# A nanobody against a Porphyromonas gingivalis sorting domain protein

Our target was the secretion system C-terminal sorting domain-containing protein of Porphyromonas gingivalis: MSQIAGYFSSDSGVYPNPVKDVLNIKHEGDFGVRIFDFSGRLVLSMENTRMIGVKVLTAGAYVIKLMTQGSTPAERFIKL

Our starting binder was a nanobody of 117 residues: QWQLVESGGGLVQAGGSLRLSCTASGFTFSDGFVGWYRQTAGNEREWVAFILTNGNTFYADSVKGRFTISRDNAKNTVYLQMNSLKPEDTAVYYCAAIDVPENKRSWGQGTPVTVSS

This is the structural model for those sequences.
């Protein structure tokens, strides 16, 4: 059974974008966090975390996915 | 089918300028992250610039003040204006796009830029 990828709903999101140090997640419910670099490599993985230190990531574009039941909302962000 | 085609690379003297173009077919830039990466032989690709859907632009420290990214949505094209070029800007420049709903990443074939001293 494939999961459906999509954008975050209007009640959800990640901020700030661009981000330097800490990426914040607004999303209701339990979720896993998966952050991928532009090549598609998984570079950070966490569970039920709404504040994520991203200082370790190199500057560039990233995709964050929230692993939830039935869906995987995703968004792009720029790390400065 | 999704394609990105870069053009505008070439040989240029230090201090000179080039304008790179990237035209998309099979999809529209309007809701994508679009930008440029570059790669020298033996190294990982390096982010250069991105332009967001809202028109905001962001640059790597190494190119700030010299490079400008812009977009023409009517032509489905993104440009990189490179001024005050230095030998260290020599690289293959790749147009890059990502579409979150499909988690699809696209690269062009690259356009070589050589900056001679």
């Amino acid at each position: 059974m494939s999961q459906i990828a999509g954008y975050f709903s209007s009640d959800s999101g990640v901020y700030p974008n661009p981000v330097k140090d800490v990426l914040n997640i607004k999303h209701e419910g339990d979720f896993g966090v998966r952050i991928f670099d532009f090549s598609g490599r998984l570079v950070l993985s966490m569970e039920n975390t709404r504040m994520i230190g991203v200082k370790v990531l190199t500057a560039g574009a990233y995709v964050i996915k929230l692993m939830t039941q039935g869906s995987t909302p995703a968004e792009r962000f720029i790390k400065l | 089918q999704w394609q990105l085609v870069e053009s505008g690379g070439g040989l240029v003297q230090a201090g000179g300028s080039l304008r790179l173009s990237c035209t998309a077919s099979g999809f529209t830039f309007s809701d994508g992250f679009v930008g440029w990466y570059r790669q020298t032989a033996g190294n990982e690709r390096e982010w250069v610039a991105f332009i967001l859907t809202n028109g905001n632009t962001f640059y790597a420290d190494s190119v700030k003040g010299r490079f400008t990214i812009s977009r023409d949505n009517a032509k489905n094209t993104v440009y990189l204006q490179m001024n005050s070029l230095k030998p260290e800007d020599t690289a293959v420049y790749y147009c890059a796009a990502i579409d979150v709903p499909e988690n699809k990443r696209s690269w062009g074939q690259g356009t070589p830029v050589t900056v001679s001293s």

The site combined strands and loops, with the target's hydrophobic F38, V63 and I78 alongside its charged R76. The nanobody met it with its framework and all three binding loops, CDR1, CDR2 and CDR3.

Every structure and binding outcome here came from computation rather than experiment. Each step made substitutions in the best binder so far, which we will call the reference. Numbering is sequential along each chain and follows no antibody scheme.

## 1. Position 33

With F to A at position 33, in CDR1, predicted affinity fell. The phenylalanine had rested against target R76, F77 and I78, and the alanine variant could not be placed reliably. Removing the ring probably cost useful hydrophobic surface, and the starting design remained the reference.

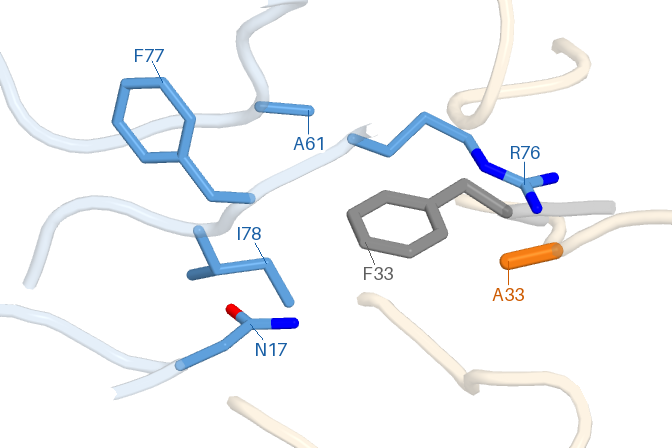
F to A at position 33, overlaid on the reference pose, with the old side chain gray, the new one orange and target residues, including R76, F77 and I78, blue. The close-ups each come from a single predicted structure, whose polar contacts are dashed; some don't hold up in repeat predictions, and the text doesn't count them.

## 2. Position 105

Under R to I at position 105, in CDR3, modelled binding was worse. Arginine had touched target F38 and G40 and hydrogen-bonded to the backbone of D37 and F38. An isoleucine side chain cannot donate those bonds, a plausible explanation, although this discarded variant had no trustworthy pose.

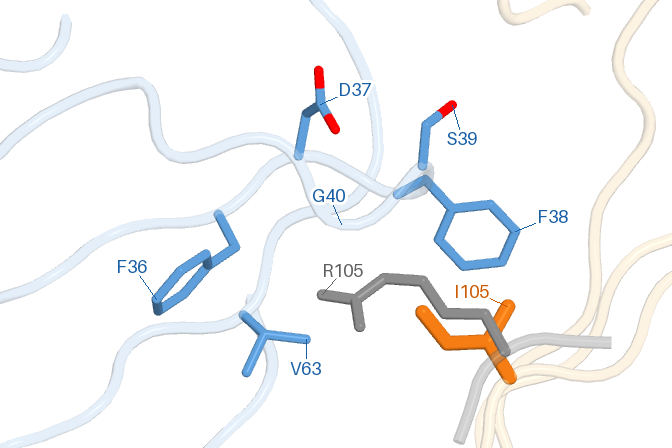
R to I at position 105, beside target D37, F38 and G40.

## 3. Position 105

R to T at position 105 was predicted to reduce affinity, so arginine stayed. Again the complex was uncertain. Threonine can form hydrogen bonds, but it was probably too short to reach the target's backbone at D37 and F38.

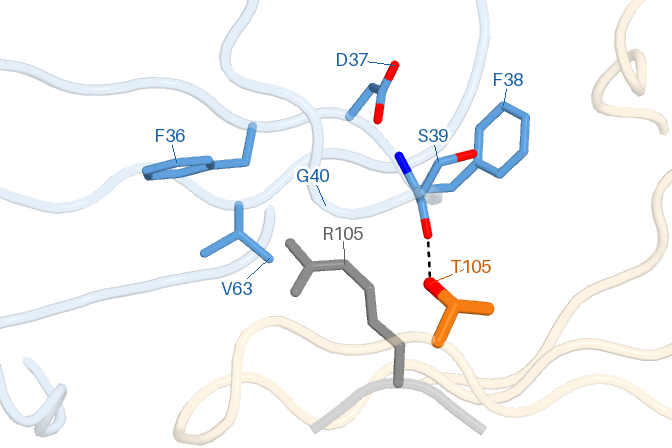
R to T at position 105, with target D37, F38 and G40.

## 4. Positions 98 and 105

The variant with I to F at position 98 and R to V at position 105 was dropped for weaker predicted binding. In CDR3, I98 had contacted target F38, V63 and R76, with a backbone hydrogen bond to R76. No dependable pose emerged, and since losing arginine might alone explain the decline, we could not judge the phenylalanine.

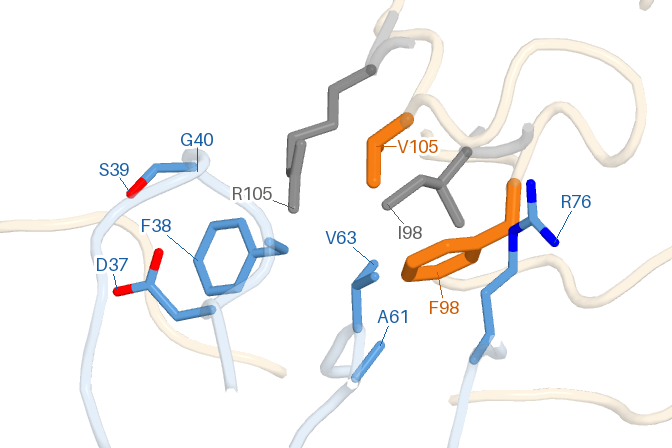
I to F at position 98 and R to V at position 105, near target F38, V63 and R76.

## 5. Positions 31 and 97

For D to E at position 31, in CDR1, with A to F at position 97, in CDR3, computed affinity fell, and neither was kept. The aspartate had only grazed target Y7 and R76, and the alanine target F38. The variant's placement was unclear, and those faint contacts did not explain the loss.

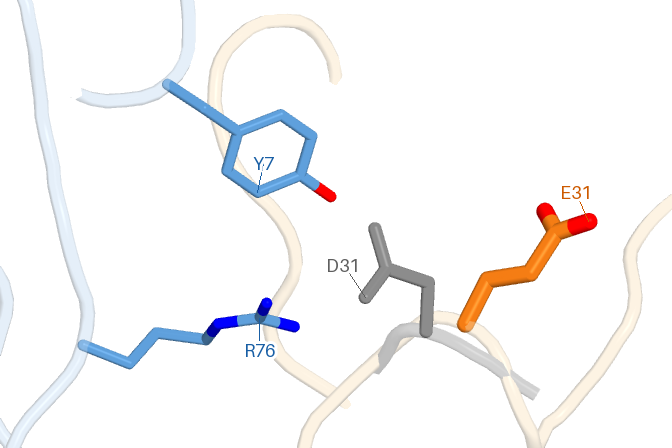
D to E at position 31, overlaid on the reference pose near target Y7 and R76.

## 6. Positions 98 and 101

Under I to Y at position 98 and P to W at position 101, predicted binding was worse, and the reference stood. The isoleucine had sat among target F38, V63 and R76, and the proline against target Y7. Bulkier rings or the loss of proline's rigidity might have disturbed CDR3, but there was no reliable structure to check.

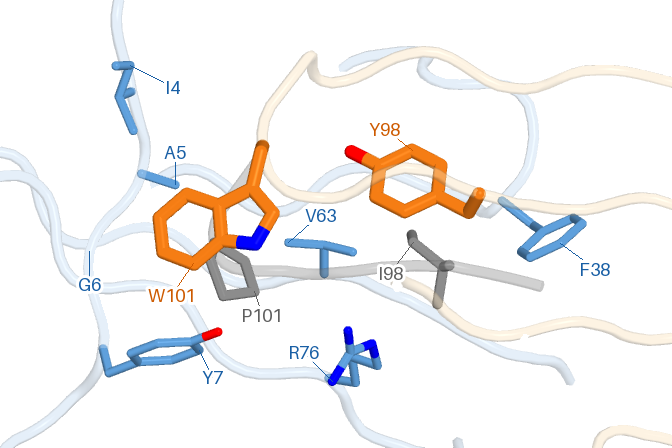
I to Y at position 98 and P to W at position 101, with target Y7, F38, V63 and R76.

## 7. Position 52

L to F at position 52, in CDR2, was predicted to leave affinity about the same. Both side chains lay against target I78, suggesting that either could cover this hydrophobic spot. The reference kept its leucine.

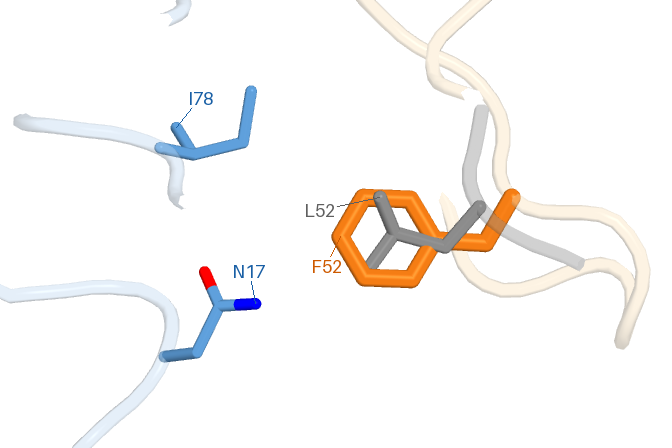
L to F at position 52, beside target N17 and I78.

## 8. Positions 58 and 100

The variant with F to Y at position 58 and V to L at position 100 was a keeper, with better predicted binding, and became the reference. In CDR2, tyrosine retained the contact with target P18 but lost I78. In CDR3, leucine retained target Y7, A74, E75 and R76 but lost V63. The contacts did not explain the gain, and neither substitution could take sole credit.

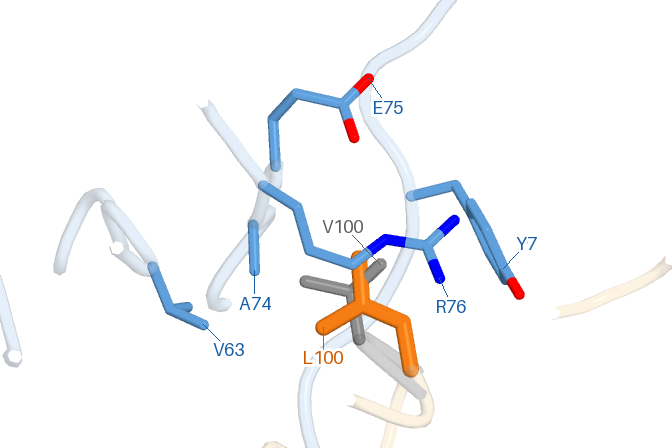
V to L at position 100, among target Y7, V63, A74, E75 and R76.

## 9. Positions 100 and 105

With L to V at position 100 and R to Q at position 105, expected affinity fell sharply, and both were discarded. The pair restored the smaller side chain beside target A74, E75 and R76, and removed the arginine that bonded to the target's backbone. No convincing pose remained. Earlier steps made the arginine a likely factor.

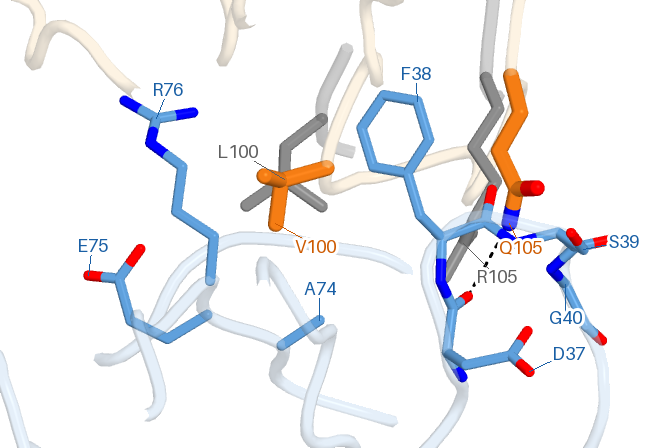
L to V at position 100 and R to Q at position 105, with target D37, F38, E75 and R76.

## 10. Positions 31 and 32

Under D to E at position 31 and G to A at position 32, modelled binding was better, and both entered the reference. Position 31 went from brushing target R76 to making a backbone hydrogen bond with it, while position 32 stayed marginal. Elsewhere, binder F33 lost target F77, and binder R105 lost target G40. The new bond or a less flexible CDR1 might have helped, but we could not separate the substitutions.

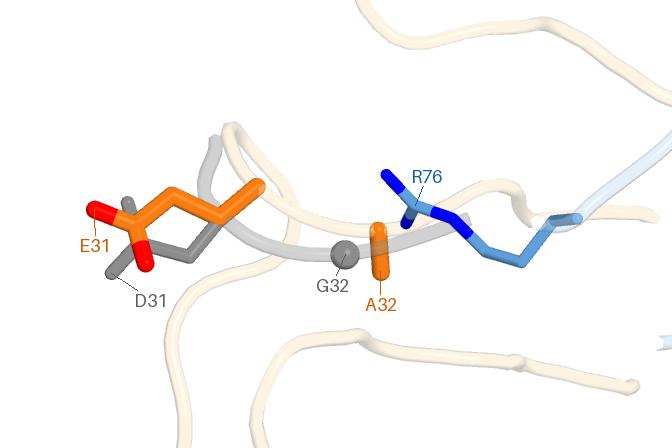
D to E at position 31 and G to A at position 32, beside target R76.

## 11. Positions 101 and 105

P to S at position 101 with R to E at position 105 was predicted to reduce affinity greatly, and the pair was set aside. Proline had met target Y7, and arginine target F38. The new arrangement was uncertain, though a looser loop or a negative charge near the target's backbone carbonyls could have hurt.

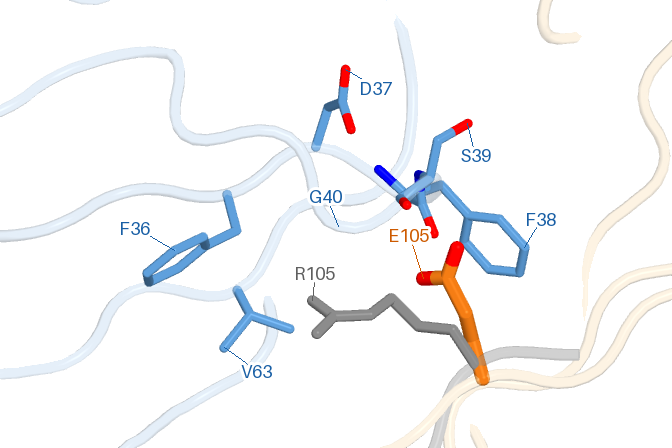
R to E at position 105, overlaid on the reference pose near target D37, F38 and G40.

## 12. Position 97

The variant with A to F at position 97 was one to drop, with weaker computed binding. The ring, like the alanine, hardly reached target F38, so it apparently added bulk without useful contact. This suggested that it had also contributed to the loss in step 5.

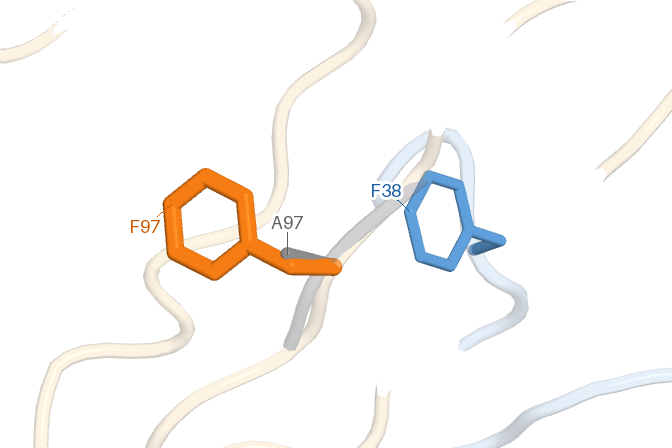
A to F at position 97, near target F38.

## 13. Position 32

For A to Q at position 32, predicted affinity fell, and alanine stayed. Both residues only skimmed target R76. Binder F33, P101 and R105 gained contacts with target F77, G6 and G40, respectively, which left the decline unexplained. Perhaps CDR1 accommodated a small residue more easily here.

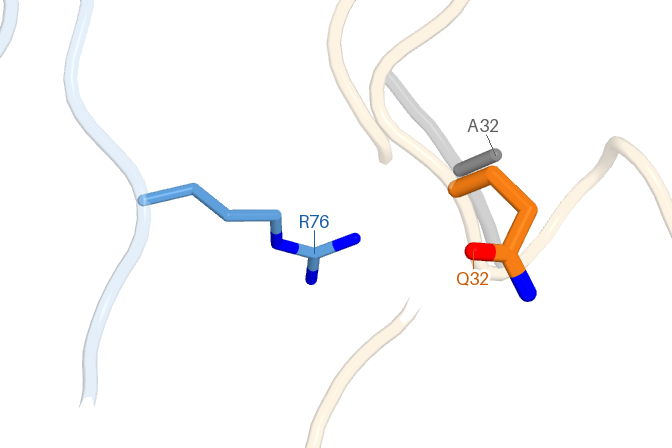
A to Q at position 32, near target R76.

## 14. Positions 33 and 105

Under F to Y at position 33 and R to Q at position 105, expected binding was far worse, and the reference held. Phenylalanine had contacted target R76 and I78, and arginine target F38, but the variant could not be positioned with confidence. Every variant lacking that arginine had fared poorly, so tyrosine's own effect remained unknown.

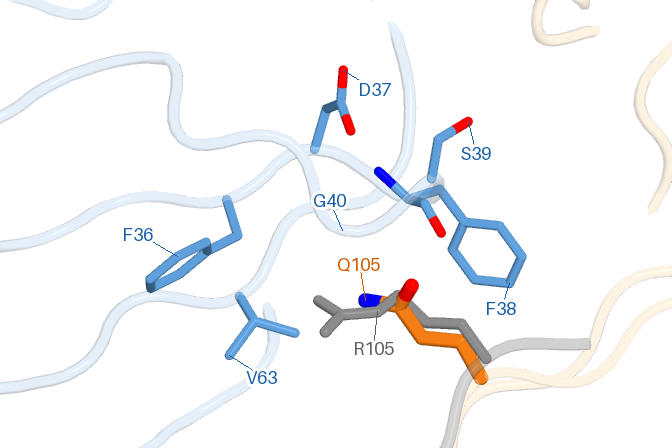
R to Q at position 105, beside target D37, F38 and G40.

## 15. Position 52

L to W at position 52 was predicted to reduce affinity sharply and was not retained. Tryptophan kept target I78 and reached N17, while binder Y58 gained target I78 and binder R105 gained target G40. However, binder E31 lost its backbone hydrogen bond to target R76. Since phenylalanine had been tolerated, the larger ring may have shifted the binder enough to break that bond.

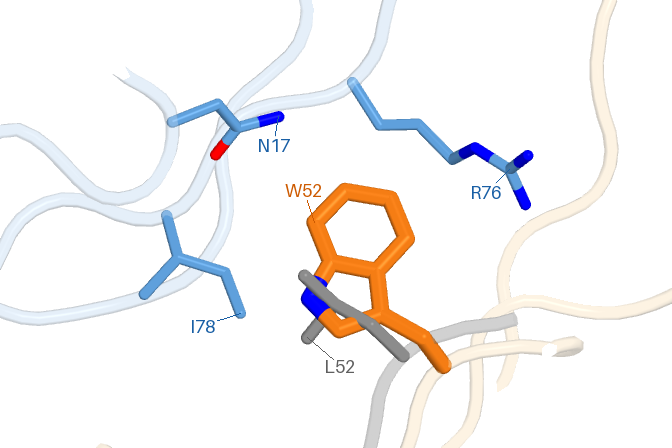
L to W at position 52, with target N17, R76 and I78.

## 16. Position 53

T to D at position 53, in CDR2, earned a place in the reference with stronger predicted binding. Threonine had scarcely met target R76, whereas aspartate formed a salt bridge with it. Placing a negative charge within reach of that positive side chain was the likely benefit.

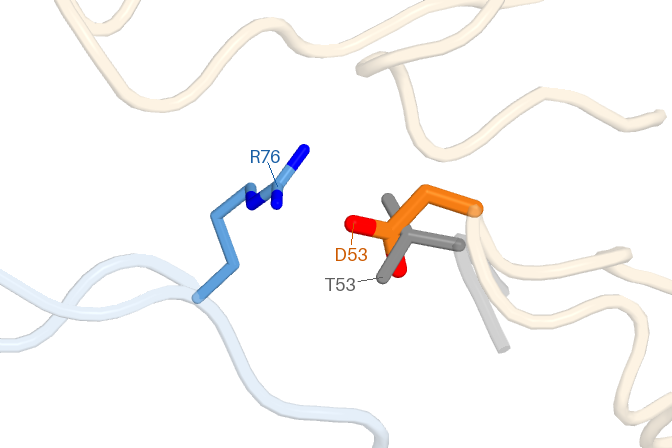
T to D at position 53, beside target R76.

## 17. Position 33

With F to W at position 33, computed affinity rose, giving a new reference. By then phenylalanine contacted only target R76, whereas tryptophan spanned R76, F77 and I78. Together with the alanine result, this suggested that a broad aromatic face suited this stretch of strand.

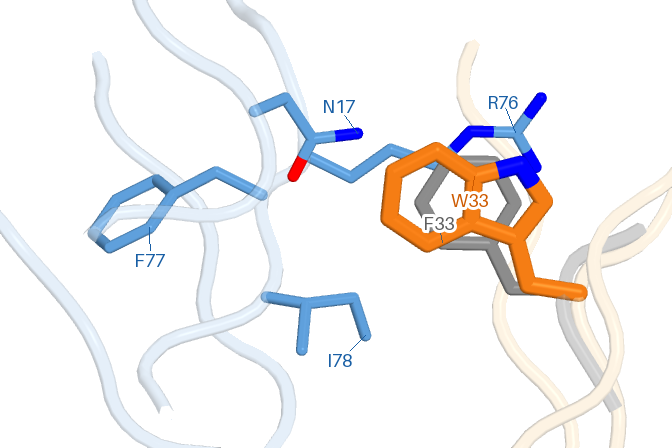
F to W at position 33, with target R76, F77 and I78.

## 18. Positions 98 and 100

Under I to L at position 98 and L to F at position 100, modelled binding was essentially unaffected, so the reference stayed. Leucine preserved the contacts at position 98, while phenylalanine kept target R76 but lost A74 and E75. Binder D99 gained a backbone hydrogen bond to target R76, binder R105 gained target G40, and binder N103 lost target K65. These changes may have cancelled out.

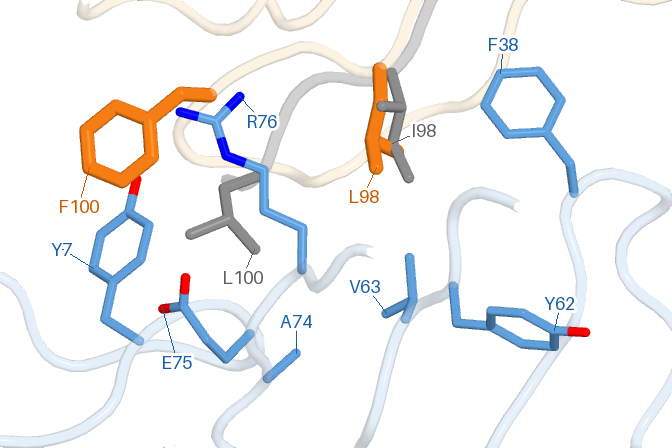
I to L at position 98 and L to F at position 100, among target F38, V63, A74, E75 and R76.

## The best design and its lessons

The best design came from step 17: QWQLVESGGGLVQAGGSLRLSCTASGFTFSEAWVGWYRQTAGNEREWVAFILDNGNTYYADSVKGRFTISRDNAKNTVYLQMNSLKPEDTAVYYCAAIDLPENKRSWGQGTPVTVSS

It carried the new residues E31, A32, W33, D53, Y58 and L100. Its interface was modelled with confidence, and its predicted binding was far better than the starting design's.

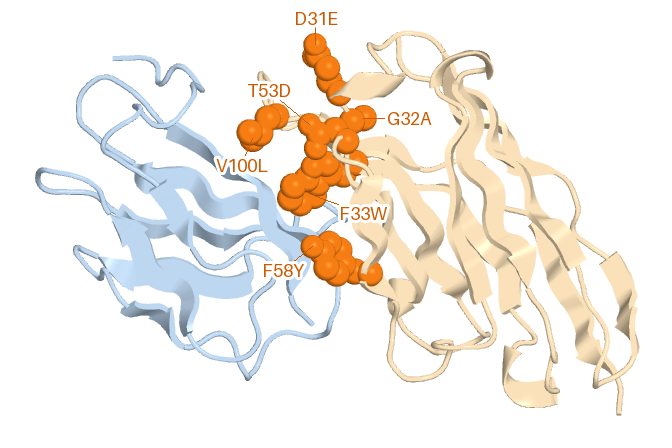
The whole final complex, with the target pale blue, the binder pale orange and side chains that differ from the start as orange spheres.

So what did this target want? The predictions favored hydrophobic cover over target F38, supplied by binder Y37, F50, A96, I98 and W107, and over target I78, supplied by binder W33, W47, F50, L52 and Y58. Binder E44 added a salt bridge to target R41, though the framework residues were never varied.

Around target R76, they favored tryptophan at position 33, aspartate at 53, and the pairing of glutamate at 31 with alanine at 32. The salt bridge from position 53 was absent from the final model, so that explanation remained tentative. Aliphatic side chains served at 98 and 100, with leucine at 100 favored jointly with tyrosine at 58, although phenylalanine at 100 was tolerated alongside leucine at 98.

The predictions argued against alanine at 33, glutamine at 32, phenylalanine at 97 and especially tryptophan at 52. Most consistently, they favored keeping the long, positively charged arginine at position 105, beside the target's F38 loop.